A threonine on one of the target's helices sits among several nanobody side chains, offering them both a methyl group to pack against and a hydroxyl for hydrogen bonding. The target is an SCP2 sterol-binding domain-containing protein from Kitasatospora, possibly just one domain of it. Every structure and every outcome described here is computed, not measured.

Target sequence: MTASTSADVRGTTLIEETFAALVDDSELIATLKERQLSIRFVQRDPAAVVQLSADGVGYGDSGEAPTLRFELTADTLHQLLTGRLSLPRAAAARLLTVKGPVARLRQLADVLPKVGATYAEVATRRSA

Starting nanobody: EVQLVESGGGLVQAGGSLRLSCVASGITFDFYHMAWYRQPPGNERDWVATITNVRILYADSVKGRFTVSRDNAKNTLYLQMNSLEPEDTATYYCWDIPDEIWGQGTLVTVSS

Modelled complex:
Amino acid sequence: MTASTSADVRGTTLIEETFAALVDDSELIATLKERQLSIRFVQRDPAAVVQLSADGVGYGDSGEAPTLRFELTADTLHQLLTGRLSLPRAAAARLLTVKGPVARLRQLADVLPKVGATYAEVATRRSA
Amino acid sequence: EVQLVESGGGLVQAGGSLRLSCVASGITFDFYHMAWYRQPPGNERDWVATITNVRILYADSVKGRFTVSRDNAKNTLYLQMNSLEPEDTATYYCWDIPDEIWGQGTLVTVSS
């Protein structure tokens, strides 16, 4: 069952709105399918849990574990998605916790910038 | 810390053109995630355009008339505004998305 959001945009966090928009990014979804890669962000302050996988977009921290699971603040996730902070640097500074096979982190090098582009687009329209 | 300074505003007749500049300074700056906004007199700030590492997007009201470009060697983001209309009168701001920093703005007045 594909997770679909019909939530009021004004009541939705920036990251949840971003992931709702990623539903239409078929190239990114196909990339994740090809790599058998799923990614979950467990954000706090404010709380949100978003996932991207071959099955599209998911919400919540239940069910099967993703390939990579990150726990972090909204500020840290913002910095990662906008390119101000790299994953190695965030981990070294203990700004996030990662669970999963660390070797797979290299497969995010081109995934995160694509998520970040949508994040920036949503952020600018939401700020208007 | 990033600082943004807009310039190039002024008075122009309807149908005219202006090019705005946003010069960025700071030790860490990412030109890929920036936006232009405008605030008409007495009104709220409106989104104009966004540039990301993937694409450039424009508000419907400016599509075909406004063009965003950048010169990374000069740390400068540009907004070329053509076919200006009185409704384009506003203070124009650039916005640095990663650091959430606004410039001070540059006033554009389009007379009919």
């Amino acid at each position: 069952m594909t997770a679909s959001t019909s939530a009021d945009v004004r009541g939705t966090t920036l990251i949840e709105e971003t992931f709702a928009a990623l539903v239409d990014d078929s190239e990114l979804i196909a990339t994740l399918k090809e790599r058998q890669l799923s990614i979950r962000f467990v954000q706090r302050d404010p709380a949100a849990v978003v996932q991207l996988s071959a099955d599209g977009v998911g919400y919540g921290d239940s069910g099967e574990a993703p390939t990579l699971r990150f726990e972090l603040t909204a500020d840290t996730l913002h910095q990662l998605l906008t390119g101000r902070l790299s994953l190695p640097r965030a981990a070294a500074a203990r700004l996030l916790t990662v669970k999963g096979p660390v070797a797979r982190l290299r497969q995010l090098a081109d995934v995160l910038p694509k998520v970040g582009a949508t994040y920036a687009e949503v952020a600018t329209r939401r700020s208007a | 810390e990033v600082q943004l300074v807009e310039s190039g505003g002024g008075l122009v007749q309807a149908g005219g053109s202006l090019r705005l500049s946003c010069v960025a300074s700071g030790i860490t700056f990412d030109f890929y995630h920036m936006a232009w906004y405008r605030q008409p007199p007495g009104n709220e700030r409106d989104w104009v355009a966004t540039i990301t590492n993937v694409r450039i997007l424009y508000a419907d009201s400016v599509k075909g008339r406004f063009t965003v470009s950048r010169d990374n060697a000069k740390n400068t983001l540009y907004l070329q505004m053509n076919s200006l209309e009185p409704e384009d009168t506003a203070t124009y701001y650039c916005w640095d998305i990663p650091d959430e920093i606004w410039g001070q703005g540059t006033l554009v007045t389009v007379s009919s």

Numbering runs sequentially along each chain rather than following an antibody scheme. The threonine is the target's T124, contacted by the binder's A35, Y37, T50 and I97. The binder's CDR2 lies along the helical surface around target A117 and E121, while CDR3 reaches target H78, T82 and the loop residue R84. Each candidate is made from, and compared with, the best design so far, called the parent.

## Candidate 1: position 57

What happens with L to Y at position 57, in CDR2?

Result: The candidate ranks far worse. The parent's leucine packs against target E121, but with tyrosine no reliable complex is predicted. The larger, stiffer ring may not fit beside this helix. The parent stays.

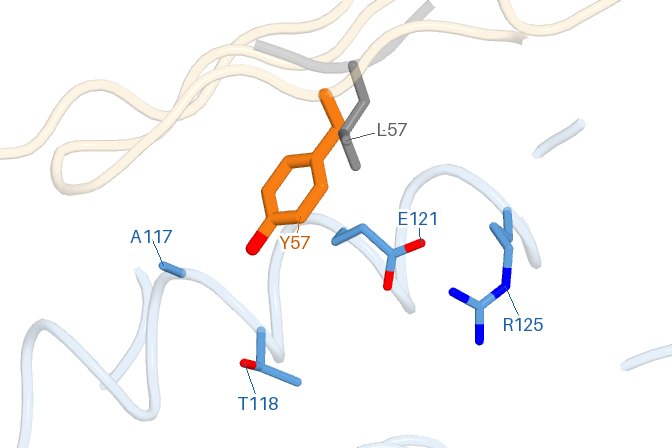
L to Y at position 57 near target E121 and R125, with the old side chain gray, the new one orange and target residues blue. The close-ups each come from a single predicted structure, whose polar contacts are dashed; the text goes by what most predictions agree on, which may be fewer bonds.

## Candidate 2: position 50

How does T to S at position 50, also in CDR2, fare?

Result: It is predicted to diminish binding greatly, and is dropped. Threonine packs on target T124 and hydrogen bonds to it, whereas serine only grazes T124 and E121. Binder F31 gains a contact with target G83, without making up the loss. Since serine still has a hydroxyl, the missing methyl probably both fills space and orients that hydroxyl.

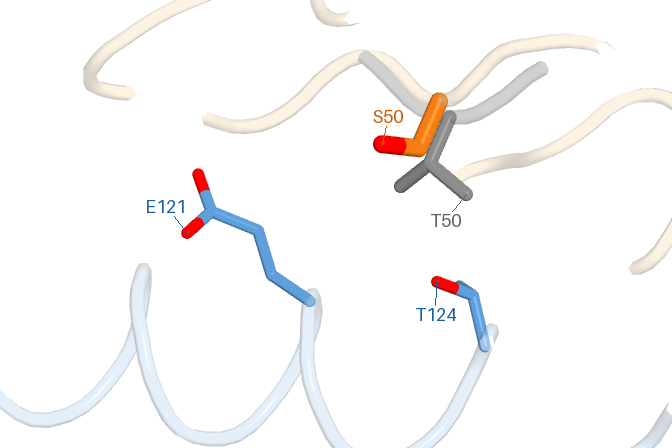
T to S at position 50, with target E121 and T124.

## Candidate 3: positions 28, 55 and 57

What follows from T to D at position 28 in CDR1, with R to K at position 55 and L to N at position 57 in CDR2?

Result: The set is far inferior by the score and yields no dependable pose. In the retained parent, T28 only brushes target R84, while R55 and L57 pack on target E121, R55 also forming a salt bridge. Lysine keeps the charge but lacks arginine's broad hydrogen-bonding tip. That may matter, though no edit can be blamed individually.

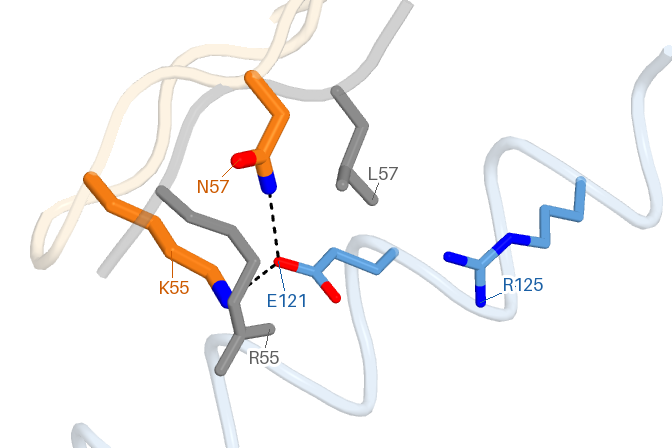
R to K at position 55 and L to N at position 57, with target E121 and R125.

## Candidate 4: position 97

What does I to V at position 97, in CDR3, do?

Result: It ranks better and becomes the parent. Valine keeps the backbone hydrogen bond to target H78 and the packing on A120, but no longer reaches T124. Binder F31 now packs on target T82 and G83, while binder N53 loses its hydrogen bond to the backbone of target P113. The shorter side chain may let the nanobody seat more comfortably.

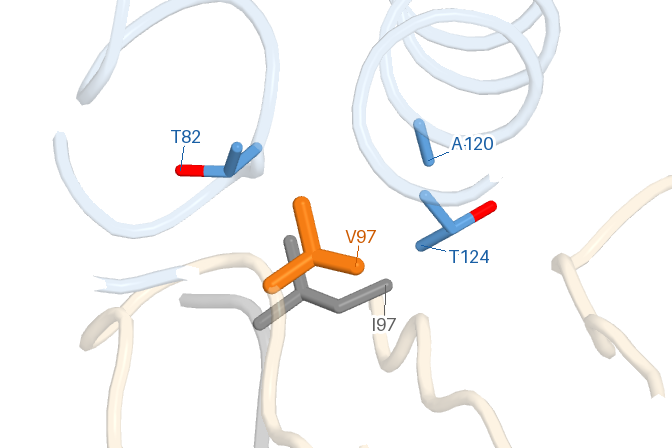
I to V at position 97, with target T82, A120 and T124.

## Candidate 5: position 31

And F to G at position 31, in CDR1?

Result: This edit is expected to help, and is carried forward. The ring's packing on target T82 and G83 disappears, and glycine makes no lasting contact. Elsewhere, binder W95, E100 and W102 gain contacts with target A123, T5 and S127, respectively. Removing the ring may allow a small shift that benefits other parts of the interface.

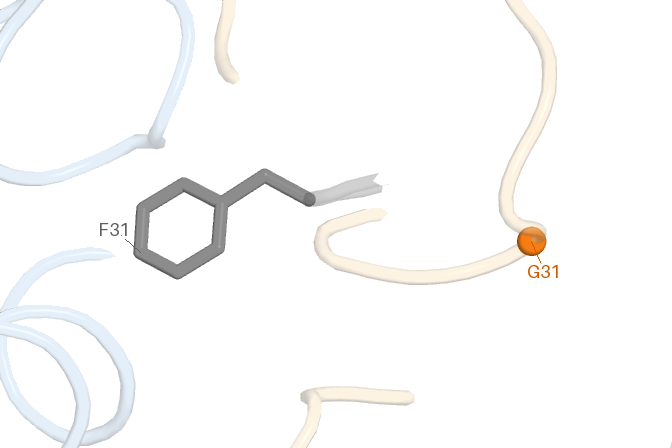
F to G at position 31, with the old binder laid onto the new pose and no target residue close enough to be drawn.

## Candidate 6: positions 57, 97 and 99

Where does L to M at position 57 lead, combined with V to S at position 97 and D to T at position 99?

Result: The candidate ranks far worse, with no convincing complex, and is set aside. The edits replace the side chains packing on target E121 and A120, and remove the charge that binder D99 pairs with target R84. Losing that salt bridge is a plausible cause, but the effects cannot be separated.

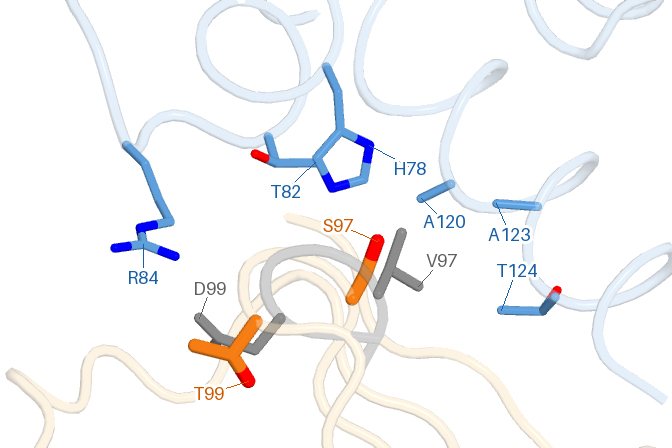
V to S at position 97 and D to T at position 99, with target H78, R84 and A120.

## Candidate 7: position 54

How does V to T at position 54, in CDR2, compare?

Result: It is inferior by the score, so valine stays. Both side chains pack on target A117, though binder W102 loses its contact with target S127. Threonine swaps a methyl for a hydroxyl, which may be poorly satisfied against a nonpolar alanine.

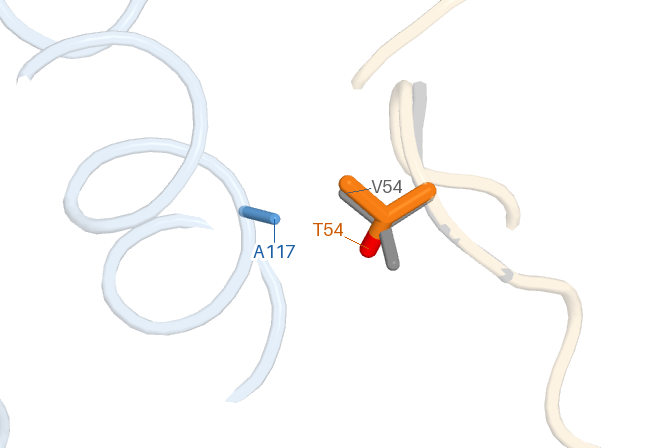
V to T at position 54, with target A117.

## Candidate 8: position 98

What comes of P to S at position 98, in CDR3?

Result: The ranking is about the same, and the parent is kept. Serine preserves the backbone hydrogen bond to target H78 and the packing on R84, losing only the packing on T82. The proline ring appears dispensable here.

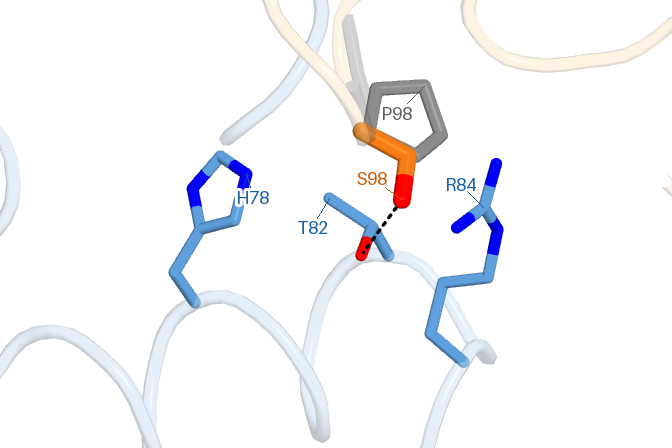
P to S at position 98, with target H78, T82 and R84.

## Candidate 9: positions 50, 53 and 99

What about T to Y at position 50, N to A at position 53 and D to E at position 99?

Result: Together they are expected to hurt badly, and none is kept. No trustworthy pose emerges. In this parent, T50 hydrogen bonds to target T124, N53 again bonds to the backbone of target P113, and D99 pairs with target R84. Tyrosine may crowd the helix, alanine has no polar side chain, and glutamate extends the charge farther. Any of these could contribute.

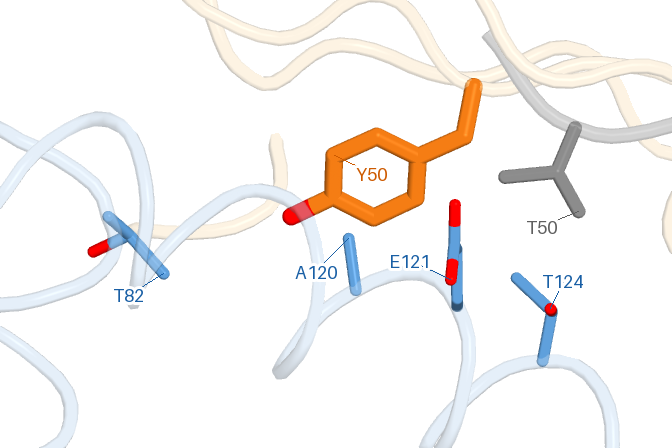
T to Y at position 50, with target A120, E121 and T124.

## Candidate 10: positions 31, 32 and 33

How does CDR1 respond to G to V at position 31, Y to H at position 32 and H to V at position 33?

Result: Predicted binding is essentially unchanged, so the parent remains. V31 and H32 reach target G83 and R84, where their predecessors make no stable contact. V33 keeps histidine's packing on target T82 and A120 and adds a backbone-to-backbone hydrogen bond with T82.

Binder R55 gains contacts with target A117 and T118, and binder V54 moves from A117 to P113. However, binder Y37 stops packing on target T124 and S127. The gains and losses seem to cancel.

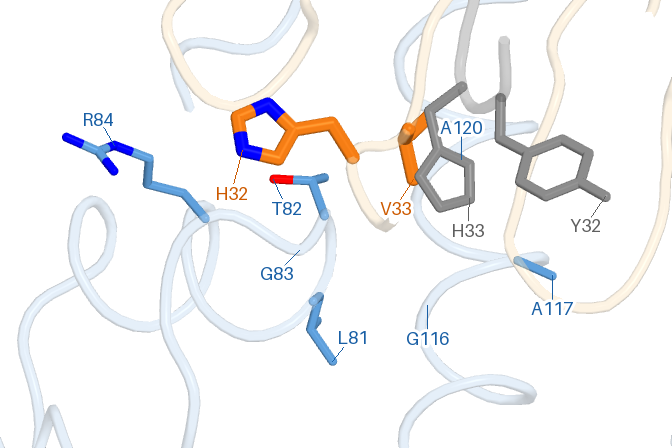
Y to H at position 32 and H to V at position 33, with target T82, G83, R84 and A120.

## Candidate 11: position 52

What is the effect of T to K at position 52, in CDR2?

Result: It ranks far worse and is discarded. Threonine rests against target A117, while the lysine version cannot be placed with confidence. A long, charged side chain may be hard to accommodate against this small nonpolar residue.

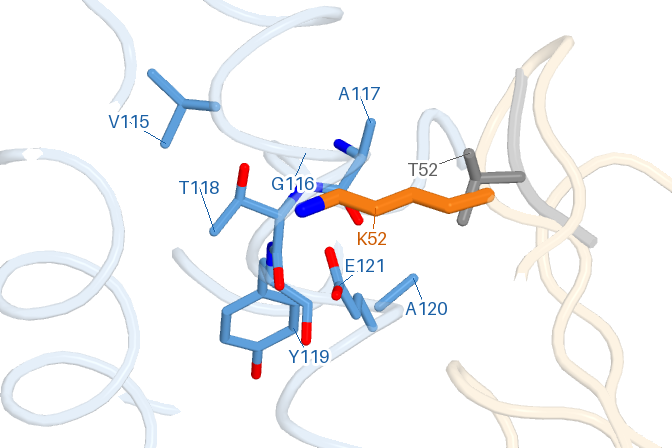
T to K at position 52, with the variant laid onto the earlier design's pose near target G116, A117 and A120.

## Candidate 12: positions 33, 96 and 99

What happens when H to T at position 33 joins D to P at position 96 and D to G at position 99?

Result: The combination is predicted to diminish binding sharply, leaving no reliable pose and the parent in place. Binder H33 packs on target T82 and A120 in the parent, and both aspartates form salt bridges with target R84. Removing those charges may be costly, but proline and glycine could also reshape CDR3, and the edit at 33 may contribute.

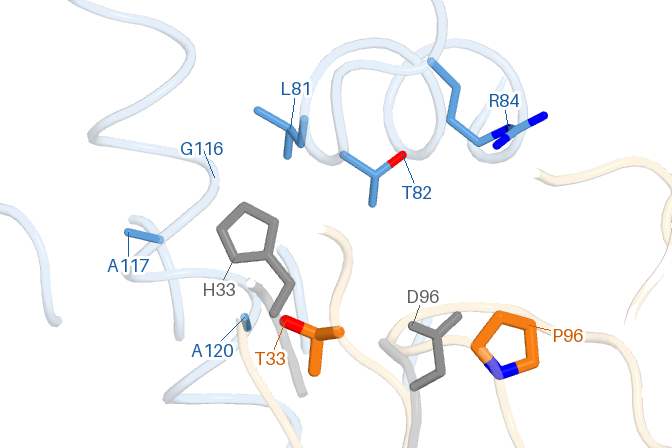
H to T at position 33 and D to P at position 96, with target T82, R84 and A120.

## Candidate 13: position 97

How does V to I at position 97 fare in this parent?

Result: Isoleucine ranks worse, and valine is retained. The longer side chain keeps the contacts with target H78 and A120 and regains T124, while binder W95 loses target A3. This agrees with candidate 4: the position seems to prefer the smaller residue, even though it touches less.

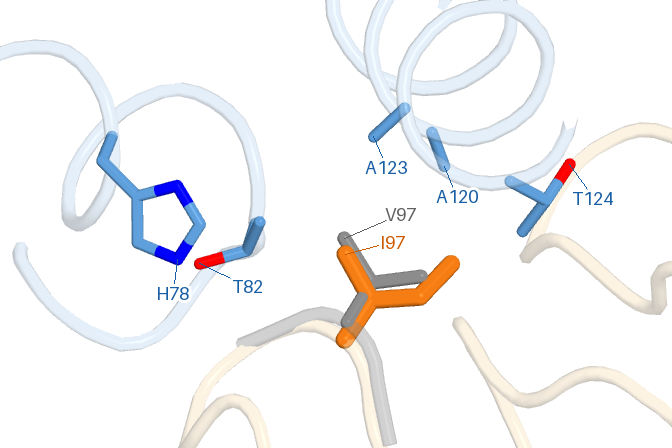
V to I at position 97, with target H78, A120 and T124.

## Candidate 14: positions 32, 33 and 57

What follows from Y to L at position 32, H to A at position 33 and L to S at position 57?

Result: The candidate is superior by the score and becomes the parent. Unlike tyrosine, L32 packs on target G83 and R84. A33 gives up target A120 but still packs on T82 and forms a backbone-to-backbone hydrogen bond with it. S57 keeps the contact with target E121.

Binder T50, V54 and R55 gain packing on target A120, P113 and A117, respectively. Binder D96 loses its salt bridge, and W95 and V97 lose target A123 and A120. Smaller side chains may permit a closer approach, but no single edit can take the credit.

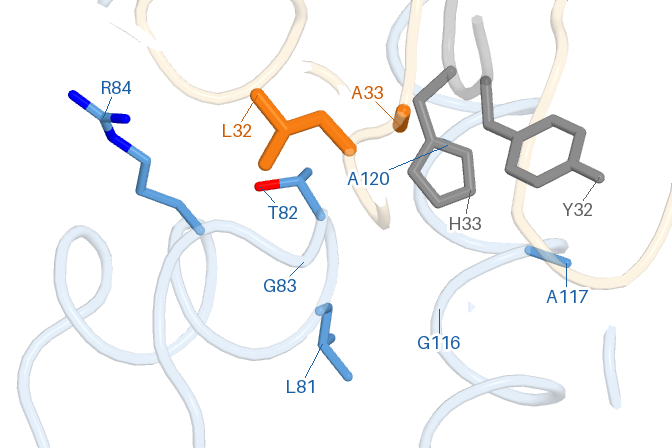
Y to L at position 32 and H to A at position 33, with target T82, G83, R84 and A120.

## Candidate 15: position 98

What does P to S at position 98 do in this background?

Result: It again ranks about level, and proline stays. Serine keeps the contacts with target H78 and R84, trades packing on T82 for a hydrogen bond, and loses a backbone bond to Q79. Binder W95 gains target S127 while S57 loses target E121, in what looks like an even exchange.

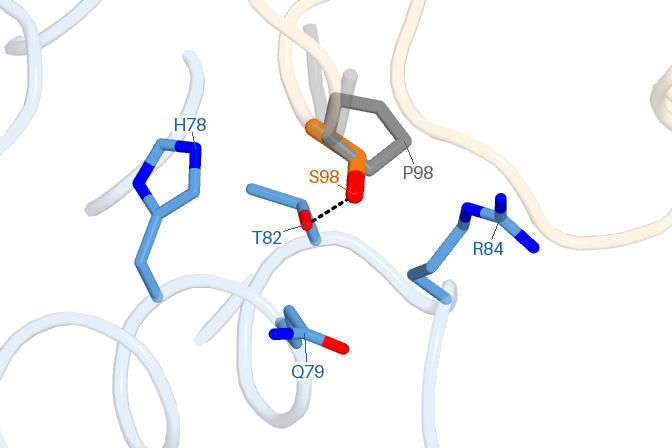
P to S at position 98, with target H78, Q79, T82 and R84.

## Candidate 16: positions 97, 98 and 100

How does CDR3 take V to Y at position 97, P to T at position 98 and E to T at position 100?

Result: The set is expected to hurt and is not kept. Y97 adds packing on target A120, A123 and T124, plus a hydrogen bond to the A120 backbone. T98 keeps R84 but loses T82 and the backbone bonds to H78 and Q79, while T100 loses a faint touch on H78.

Binder Y37 and D96 gain polar contacts, but L32, A35 and W47 lose packing on target G83, T124 and R125. The tyrosine may push its neighbors away, although its effect is not isolated.

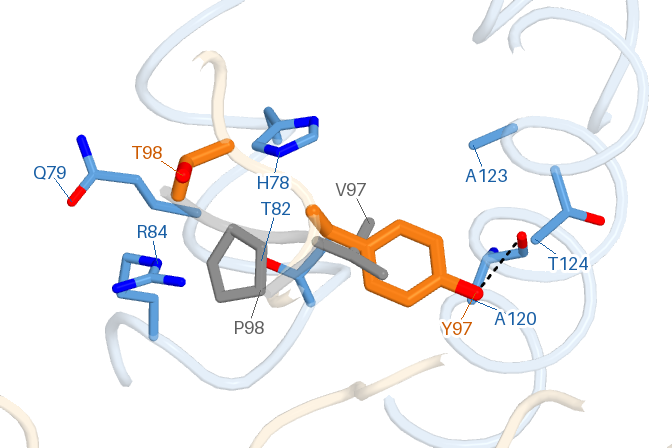
V to Y at position 97 and P to T at position 98, with target H78, Q79, A120 and T124.

## Candidate 17: positions 31, 33 and 99

What about G to Y at position 31, A to K at position 33 and D to G at position 99?

Result: The candidate is far inferior by the score, with no credible complex, and the parent stands. Large side chains replace G31, which skims target T82 and G83, and A33, which lies against T82. The charge pairing with target R84 also goes. Crowding, the lost salt bridge or both could be responsible.

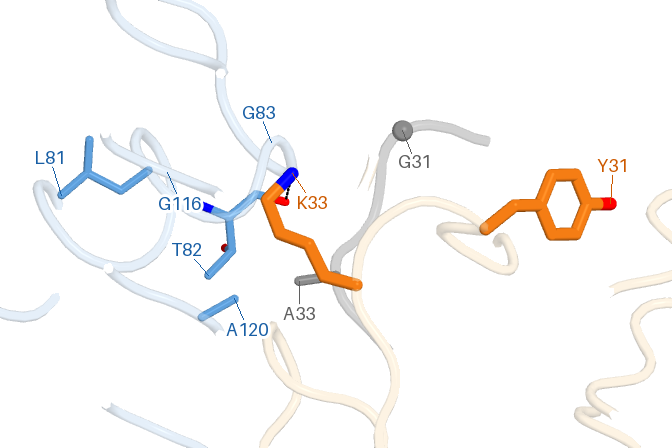
G to Y at position 31 and A to K at position 33, with target T82, G83 and A120.

## Candidate 18: position 52

How does T to Y at position 52 compare?

Result: It ranks worse, so threonine stays. Tyrosine keeps target A117 and also reaches L81, T82, G83 and G116, while binder V54 loses target P113. The added contacts do not explain the decline. Taken with the lysine candidate, it suggests that this spot suits a compact residue.

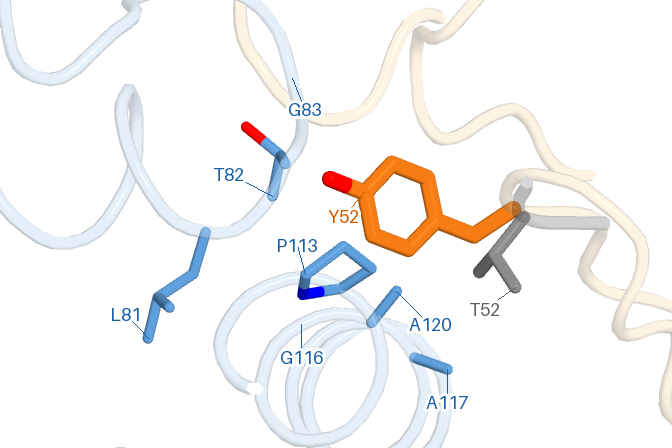
T to Y at position 52, with target L81, T82, G83, G116 and A117.

## What this target wants

The best design is candidate 14, which ranks far better than the start and has a confidently predicted interface. It carries F to G at position 31, Y to L at position 32, H to A at position 33, L to S at position 57 and I to V at position 97.

Final nanobody: EVQLVESGGGLVQAGGSLRLSCVASGITFDGLAMAWYRQPPGNERDWVATITNVRISYADSVKGRFTVSRDNAKNTLYLQMNSLEPEDTATYYCWDVPDEIWGQGTLVTVSS

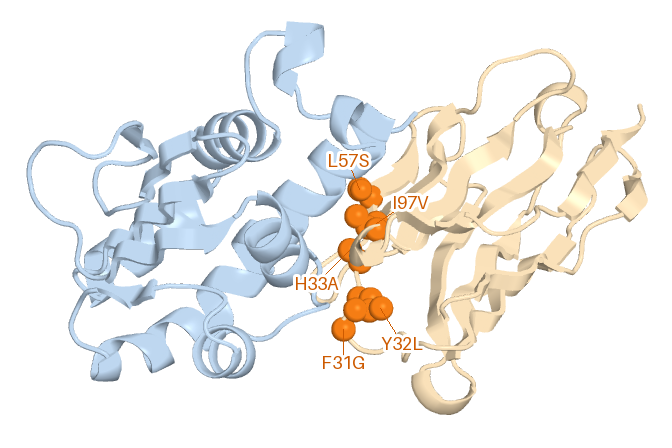
The whole final complex, with the target pale blue, the binder pale orange and side chains that differ from the start as orange spheres.

Around target T124, the predictions favor threonine at binder position 50, supplying both packing and a hydrogen bond, supported by A35, Y37, W47 and W95. Near target P113 and A117, they favor compact side chains: threonine at 52 and nonpolar valine at 54.

Around target H78 and T82, backbone hydrogen bonds come from binder positions 33, 97 and 98. Valine is preferred to isoleucine at 97, proline and serine do about equally well at 98, and glycine is preferred to phenylalanine at 31. Leucine at 32, alanine at 33 and serine at 57 are favored as a group.

The favored design also pairs binder R55 with target E121 and binder D99 with target R84. Every candidate altering either binder residue ranks far worse, though always alongside other edits.

The predictions argue against tyrosine at 57, lysine or tyrosine at 52, serine at 50 and threonine at 54. Above all, they discourage adding bulk just to gain contacts, since this surface appears to reward side chains small enough to let the rest of the nanobody settle against it.